User: A glutamate on one of the target's helices meets all three binding loops of this nanobody. The target is a RelE/StbE family mRNA interferase toxin from a type II toxin-antitoxin system of Hyphomicrobiales.

Target: MKALRLATQFKKDLRLMQSRGLRIAKLEAIVGKLRDGLPLSPIDDDHPLKGPWQSYRCCHVQGDWVLIYKITPDEVLLARTGAHADIFE

Starting nanobody: QVQLVESGGGVVQPGRSLRLSCAASGFASNNYTMGWYRQAPGKQRELVARIYMFGDLTNYADSVKGRFTISRDNSKNTMYLQMNSLKPEDTAVYYCAAYTFRRGGGIEYHWGQGTQVTVSS

The two are predicted to dock like this:
């Protein structure tokens, strides 16, 4: 199981999403799969990013709520989470 | 063989404090979500407080917010609930819980046996 690393901005993002009433357990389920090296389901729409987010991936937690992350041999780095429009503008 | 063992319950007067402890063992890693639930006689079990695997992120039931504080010491695999300003309505069996995610998805809860908290004059 891979180690979990949280970016400073991800922690701020997460507190904001919790304050808006979003269900944190949905994010935990996705992160659990990522740490175990398990595939995400097709509904998560997991895909690579381009441009300034090159080497990162995006998946959908629920609706327009996304997780931006990166997997290395040793870690899952959680970079951002929040509404798609808010992150990508 | 995950085990959760609660301690610290008892009988106290209204307005006093108690600190509950939950010792966890048998988990593959320290990155799991834990919480306290309570059940009064004749009522459904309800969430009291949760501390997420994302560090210091927490959640509290409205009825305990400002009075109860959940914390964990990952070096001891132990979670705590500091219960201040206790009220008769807080009387219940308090259960430690932790949850993990199954390989196929879904949540698997692990429960302690419970510790009684009684607040009476």
């Amino acid at each position: 199981m891979k180690a979990l690393r949280l970016a400073t901005q991800f922690k701020k993002d997460l507190r904001l999403m919790q304050s808006r009433g979003l269900r944190i357990a949905k994010l935990e389920a996705i992160v659990g799969k990522l740490r175990d090296g398990l595939p995400l389901s097709p509904i998560d729409d997991d895909h690579p990013l381009k441009g300034p987010w090159q080497s990162y991936r995006c998946c959908h937690v629920q609706g327009d709520w996304v997780l931006i992350y990166k997997i290395t041999p040793d870690e899952v780095l959680l970079a951002r989470t929040g509404a798609h429009a808010d992150i990508f503008e | 063989q995950v085990q959760l063992v609660e301690s610290g319950g008892g009988v106290v007067q209204p307005g006093r404090s108690l600190r509950l402890s939950c010792a966890a063992s048998g988990f593959a890693s320290n990155n799991y979500t834990m919480g306290w639930y309570r059940q009064a006689p004749g009522k459904q079990r309800e969430l009291v407080a949760r501390i997420y695997m994302f560090g210091d992120l927490t959640n509290y039931a409205d009825s305990v917010k400002g009075r109860f504080t959940i914390s964990r010491d990952n070096s001891k695999n132990t979670m705590y609930l500091q219960m201040n300003s206790l009220k008769p309505e807080d009387t219940a069996v308090y259960y430690c819980a932790a949850y993990t995610f199954r390989r196929g998805g879904g949540i698997e809860y692990h429960w302690g046996q419970g510790t009684q908290v009684t607040v009476s004059s």

How do they fit together?

Reply: Every structure and outcome here is predicted, and none is measured. Numbering runs sequentially along each chain, without an antibody scheme.

That glutamate, target E28, hydrogen-bonds to binder T33 in CDR1 and Y99 in CDR3. From CDR2, binder F54 enters a hydrophobic pocket lined by target L4, L6, F10, L14, I24, L27, V31 and L78, while binder D56 forms a salt bridge with target R15.

User: What does N31→D + F54→Y do to the nanobody?

Reply: The variant scores far below the start. Binder N31 in CDR1 hydrogen-bonds to target R35 and binder F54 fills the pocket, but no reliable pose emerges once both change. Burying tyrosine's hydroxyl among hydrocarbons may be costly, though the two effects cannot be separated. The start remains the parent sequence, the best design so far.

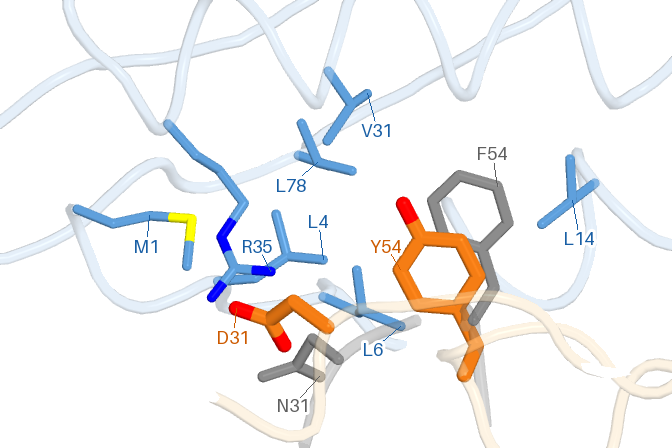
N31→D + F54→Y overlaid on the earlier pose near target L4, L14, V31 and R35, with old side chains gray, new ones orange and target residues blue. The close-ups each come from a single predicted structure, whose polar contacts are dashed; the description keeps to bonds found in a majority of the models.

User: And S29→F + Y52→H?

Reply: It ranks far lower, with no dependable pose. In the parent sequence, binder S29 in CDR1 only grazes target M1 and R35, while binder Y52 in CDR2 lies against target I24 and E28. A smaller, more polar histidine may cover that surface poorly.

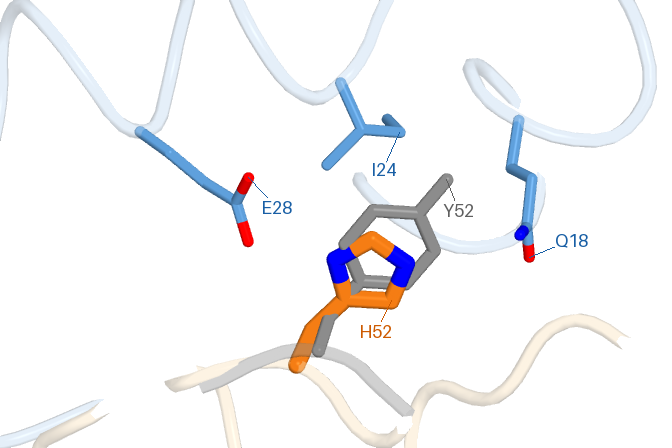
Y52→H beside target Q18, I24 and E28.

User: What about T33→H + L57→Q?

Reply: The pair is predicted to diminish binding greatly. It replaces a hydrogen-bond partner of target E28 and a CDR2 leucine resting on target L14, R15, Q18 and I24. The new pose is uncertain, and either the bulkier ring or the polar amide could be responsible.

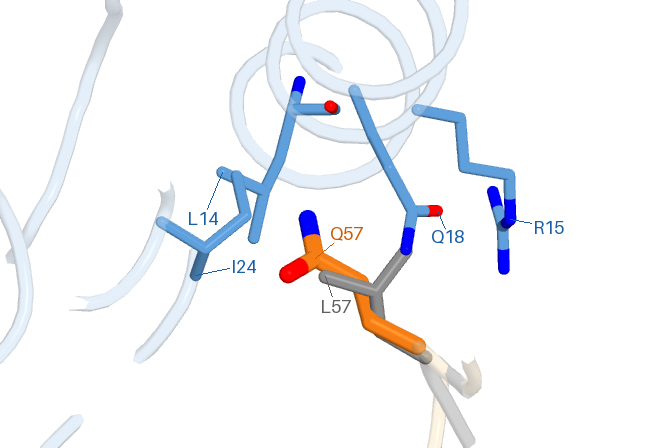
L57→Q overlaid on the earlier pose, with target L14, R15, Q18 and I24.

User: How does T33→Y + R103→L fare?

Reply: It scores far below the parent sequence and cannot be placed reliably. Tyrosine keeps a hydroxyl but may reach too far to copy threonine's bond to target E28. The CDR3 arginine that leans on target L38 changes too, so the cause stays open.

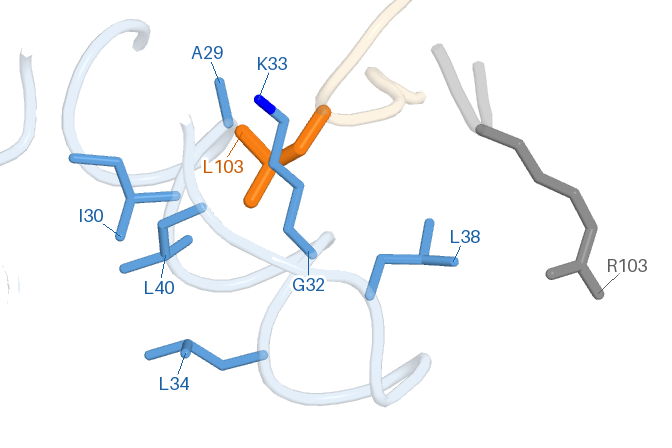
R103→L overlaid on the earlier pose near target G32, K33 and L38.

User: And F54→L + R103→Y?

Reply: This variant also ranks far lower, without a trustworthy pose. Leucine is hydrophobic but may underfill phenylalanine's pocket, and tyrosine may not suit arginine's place against target L38.

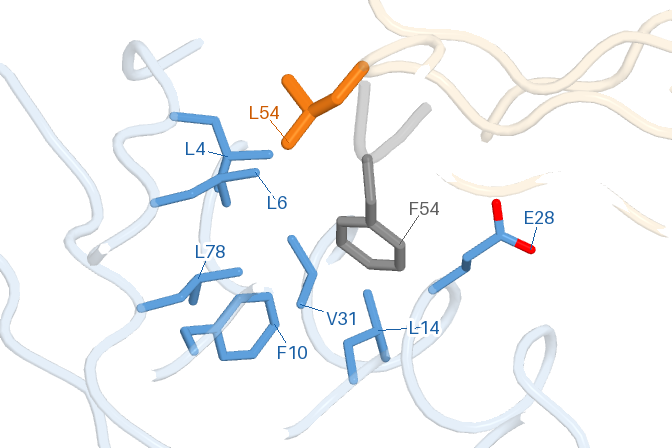
F54→L overlaid on the earlier pose among target L4, L6, F10, L14 and L78.

User: What happens with N31→D + Y32→L?

Reply: It scores above the start and becomes the parent sequence. Binder D31 turns the hydrogen bond with target R35 into a salt bridge, and binder T33 gains packing against target E28. Binder position 32 makes no lasting target contact either way. Charge pairing is a plausible reason, but neither mutation is tested alone.

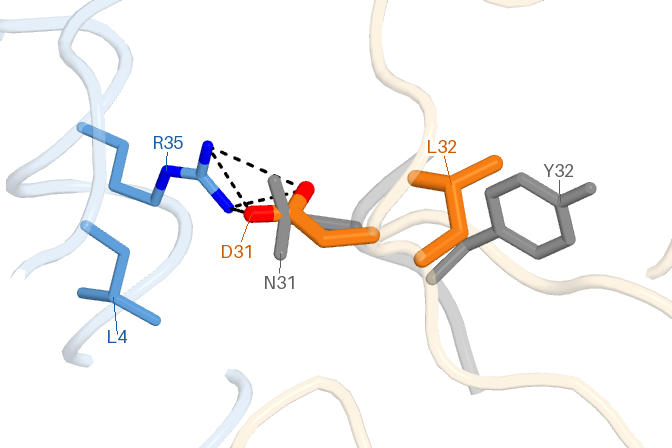
N31→D + Y32→L with target L4 and R35.

User: What of D31→W + Y52→H?

Reply: Together they are predicted to diminish binding sharply, and the pose becomes uncertain. Tryptophan cannot form the salt bridge to target R35, and histidine again replaces the tyrosine covering target I24 and E28. Either loss could matter.

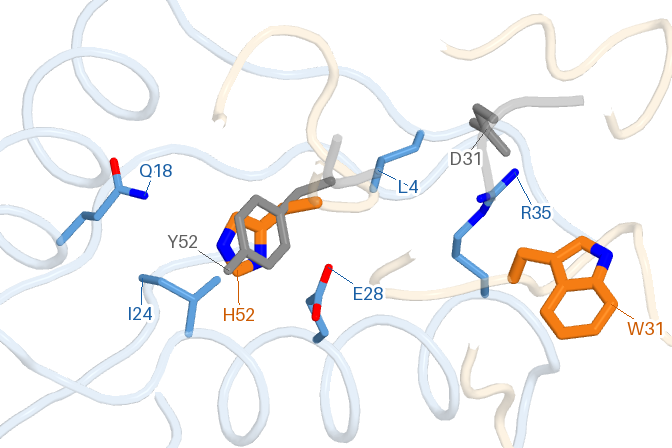
D31→W + Y52→H near target I24, E28 and R35.

User: And S29→L + L57→G?

Reply: That ranks far lower, with no convincing pose. Glycine removes the side chain spanning target L14, R15, Q18 and I24, which seems costly, although added bulk near target M1 and R35 may contribute.

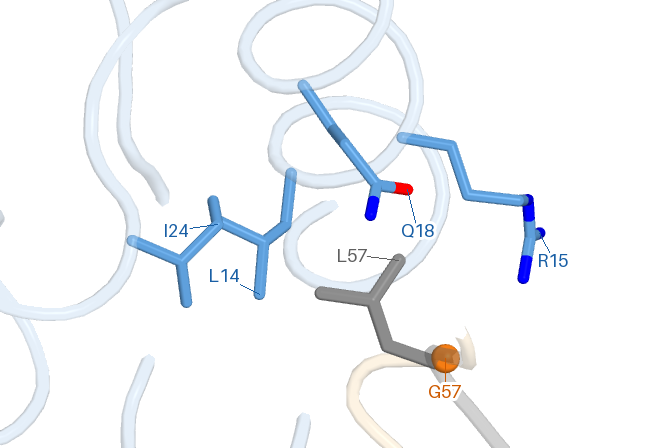
L57→G overlaid on the earlier pose beside target L14, R15, Q18 and I24.

User: What does N30→R do?

Reply: It scores about level with the parent sequence and is not kept. Neither side chain at this CDR1 position steadily touches the target. Binder D31 gains a backbone hydrogen bond to target R35, while binder T33 loses its packing on target E28.

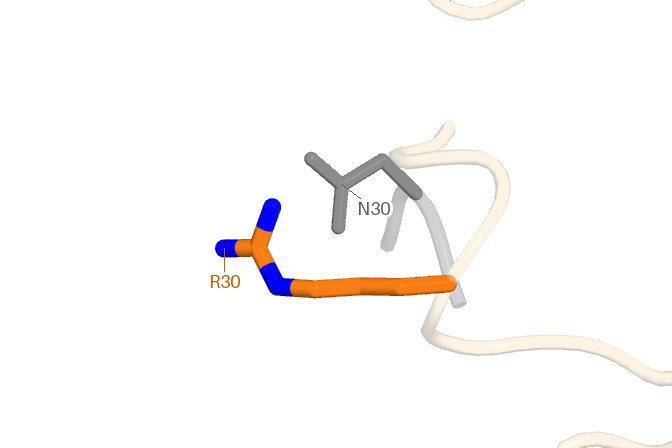
N30→R with the old binder overlaid on the new pose and no target residue close enough to draw.

User: How about S29→F + L32→Y?

Reply: The variant ranks lower and is dropped. Binder position 29 loses its faint touch on target M1 and R35, binder position 32 still has no steady contact, and binder T33 stops packing against target E28. These small changes explain little, though the shape of CDR1 may be involved.

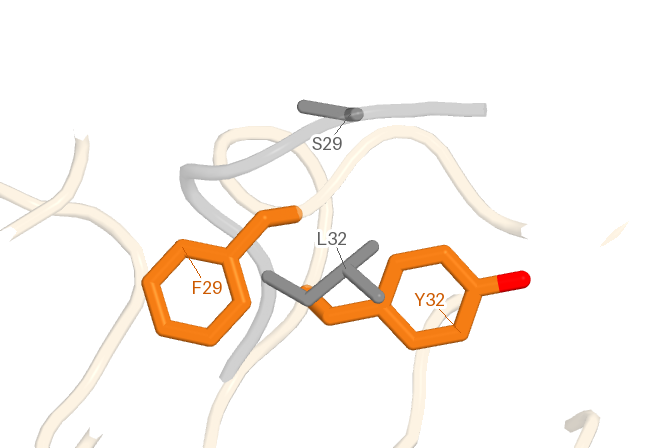
S29→F + L32→Y with the old binder overlaid on the new pose and no target residue within drawing range.

User: And M53→I?

Reply: This CDR2 mutation is predicted to boost binding and joins the parent sequence. Methionine touches target L4, E28 and V31, whereas isoleucine keeps only L4, and binder T33 loses its packing on target E28. The contacts do not explain the gain, but a branched, less flexible side chain might steady the loop beside binder F54.

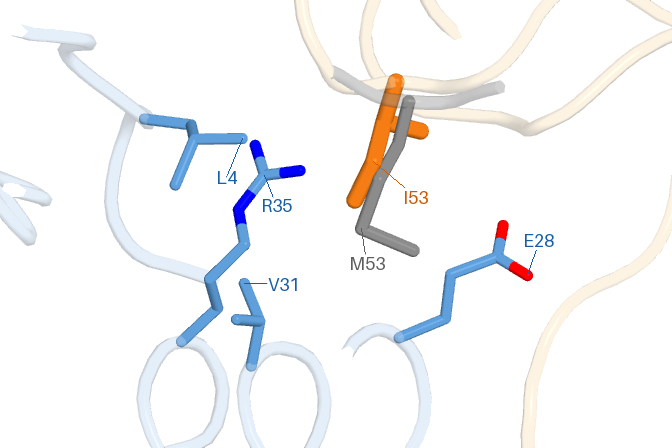
M53→I beside target L4, E28, V31 and R35.

User: What comes of R103→G?

Reply: It ranks higher and is carried forward. Arginine's contact with target L38 gives way to a backbone hydrogen bond with target D36. Having no side chain probably lets CDR3 bring its main chain closer to the helix.

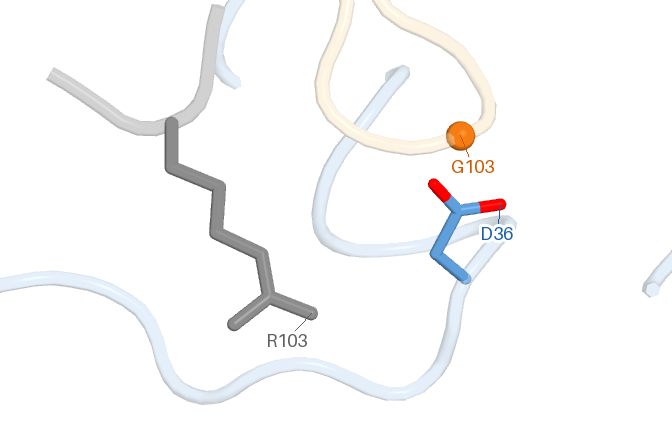
R103→G near target D36, with the old binder overlaid on the new pose.

User: And T100→I + F101→V?

Reply: The pair scores above the parent sequence, so both CDR3 mutations stay. Binder position 100 has no steady target contact before or after. Valine keeps phenylalanine's contact with target E28 but loses target A29, and binder G103 gains a hydrogen bond with target G32, backbone to backbone. The loop may settle closer, though neither mutation can take sole credit.

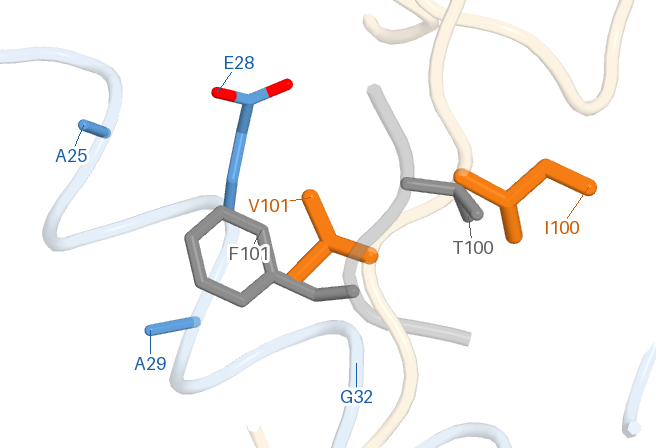
T100→I + F101→V alongside target A25, E28, A29 and G32.

User: What does I53→G do?

Reply: It is predicted to diminish binding greatly and is discarded. Isoleucine's contact with target L4 disappears, and binder F54 loses target L4 and L78. A new contact between binder R102 and target M1 does not compensate. The side chain at binder position 53 apparently helps seat its neighbor in the pocket.

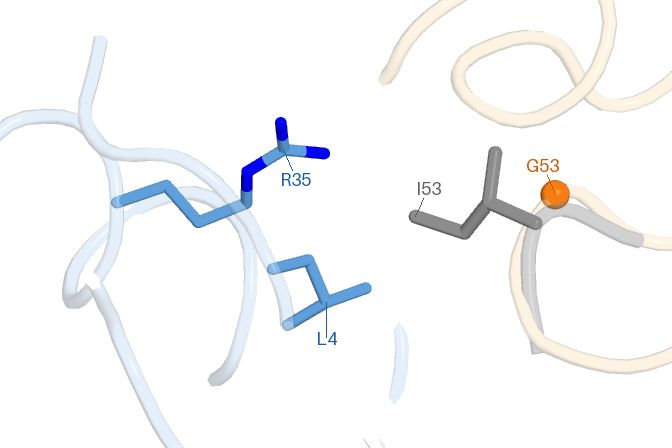
I53→G near target L4 and R35.

User: How does Y52→K compare?

Reply: It scores far below the parent sequence, leaving no reliable pose. Lysine could in principle pair with target E28, but it lacks the broad ring that lies across target I24 and E28. Packing seems to matter more here than opposite charge.

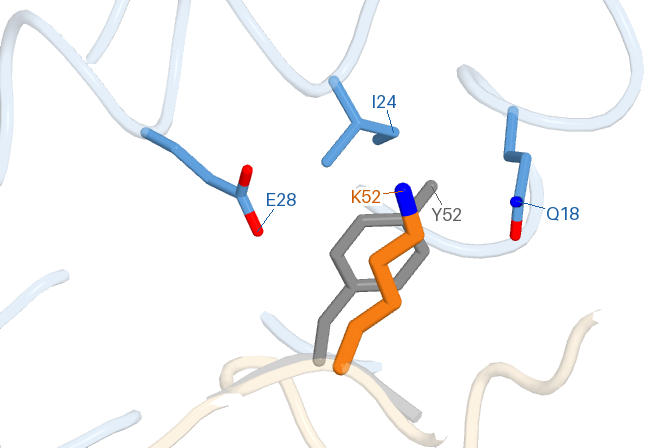
Y52→K with target Q18, I24 and E28.

User: And G103→Q?

Reply: The variant ranks far lower, so glycine stays. Glutamine touches target L38, as arginine does, and the backbone hydrogen bonds to target G32 and D36 vanish. This suggests that a long side chain holds the loop away from the helix.

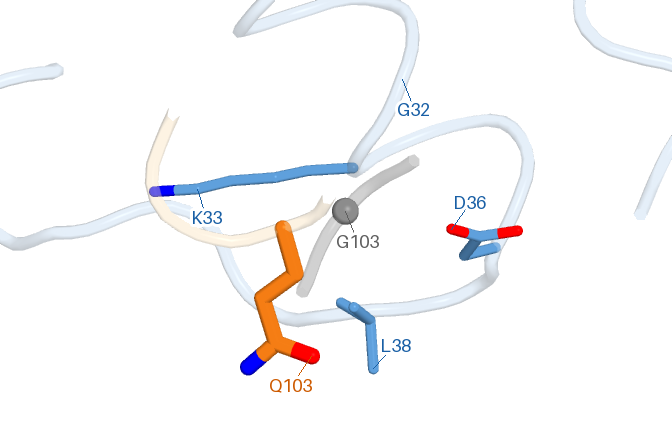
G103→Q beside target G32, K33, D36 and L38.

User: Which design is best overall?

Reply: The one carrying N31→D + Y32→L + M53→I + T100→I + F101→V + R103→G. It ranks far higher than the start, and its interface is predicted with confidence.

Final nanobody: QVQLVESGGGVVQPGRSLRLSCAASGFASNDLTMGWYRQAPGKQRELVARIYIFGDLTNYADSVKGRFTISRDNSKNTMYLQMNSLKPEDTAVYYCAAYIVRGGGGIEYHWGQGTQVTVSS

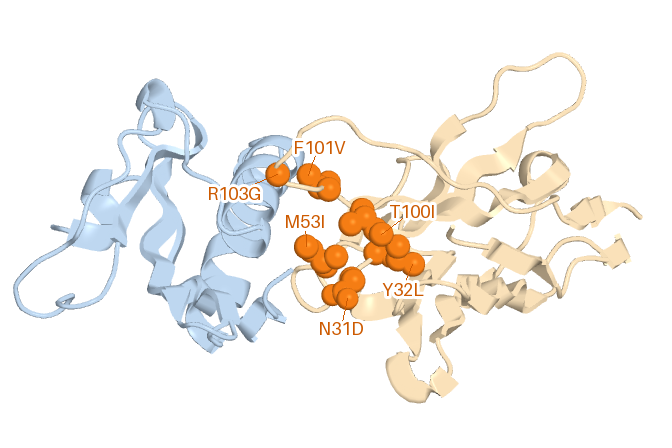
The whole final complex, with the target pale blue, the binder pale orange and side chains that differ from the start as orange spheres.

User: What does this target want from a binder?

Reply: The predictions favor a hydrophobic CDR2 core, with binder F54 in the pocket, I53 supporting it, and Y52 and L57 covering the neighboring helices. Around it, hydroxyls on binder T33 and Y99 meet target E28, while binder D31, D56 and R102 pair with target R35, R15 and D36, respectively. In CDR3, the favored design has a compact V101 and a G103 whose backbone reaches target G32 and D36.

Single mutations argue against glycine at binder position 53, lysine at 52 and long side chains at 103. Replacing binder T33, F54 or L57 also looks unfavorable, though that evidence comes only from paired mutations.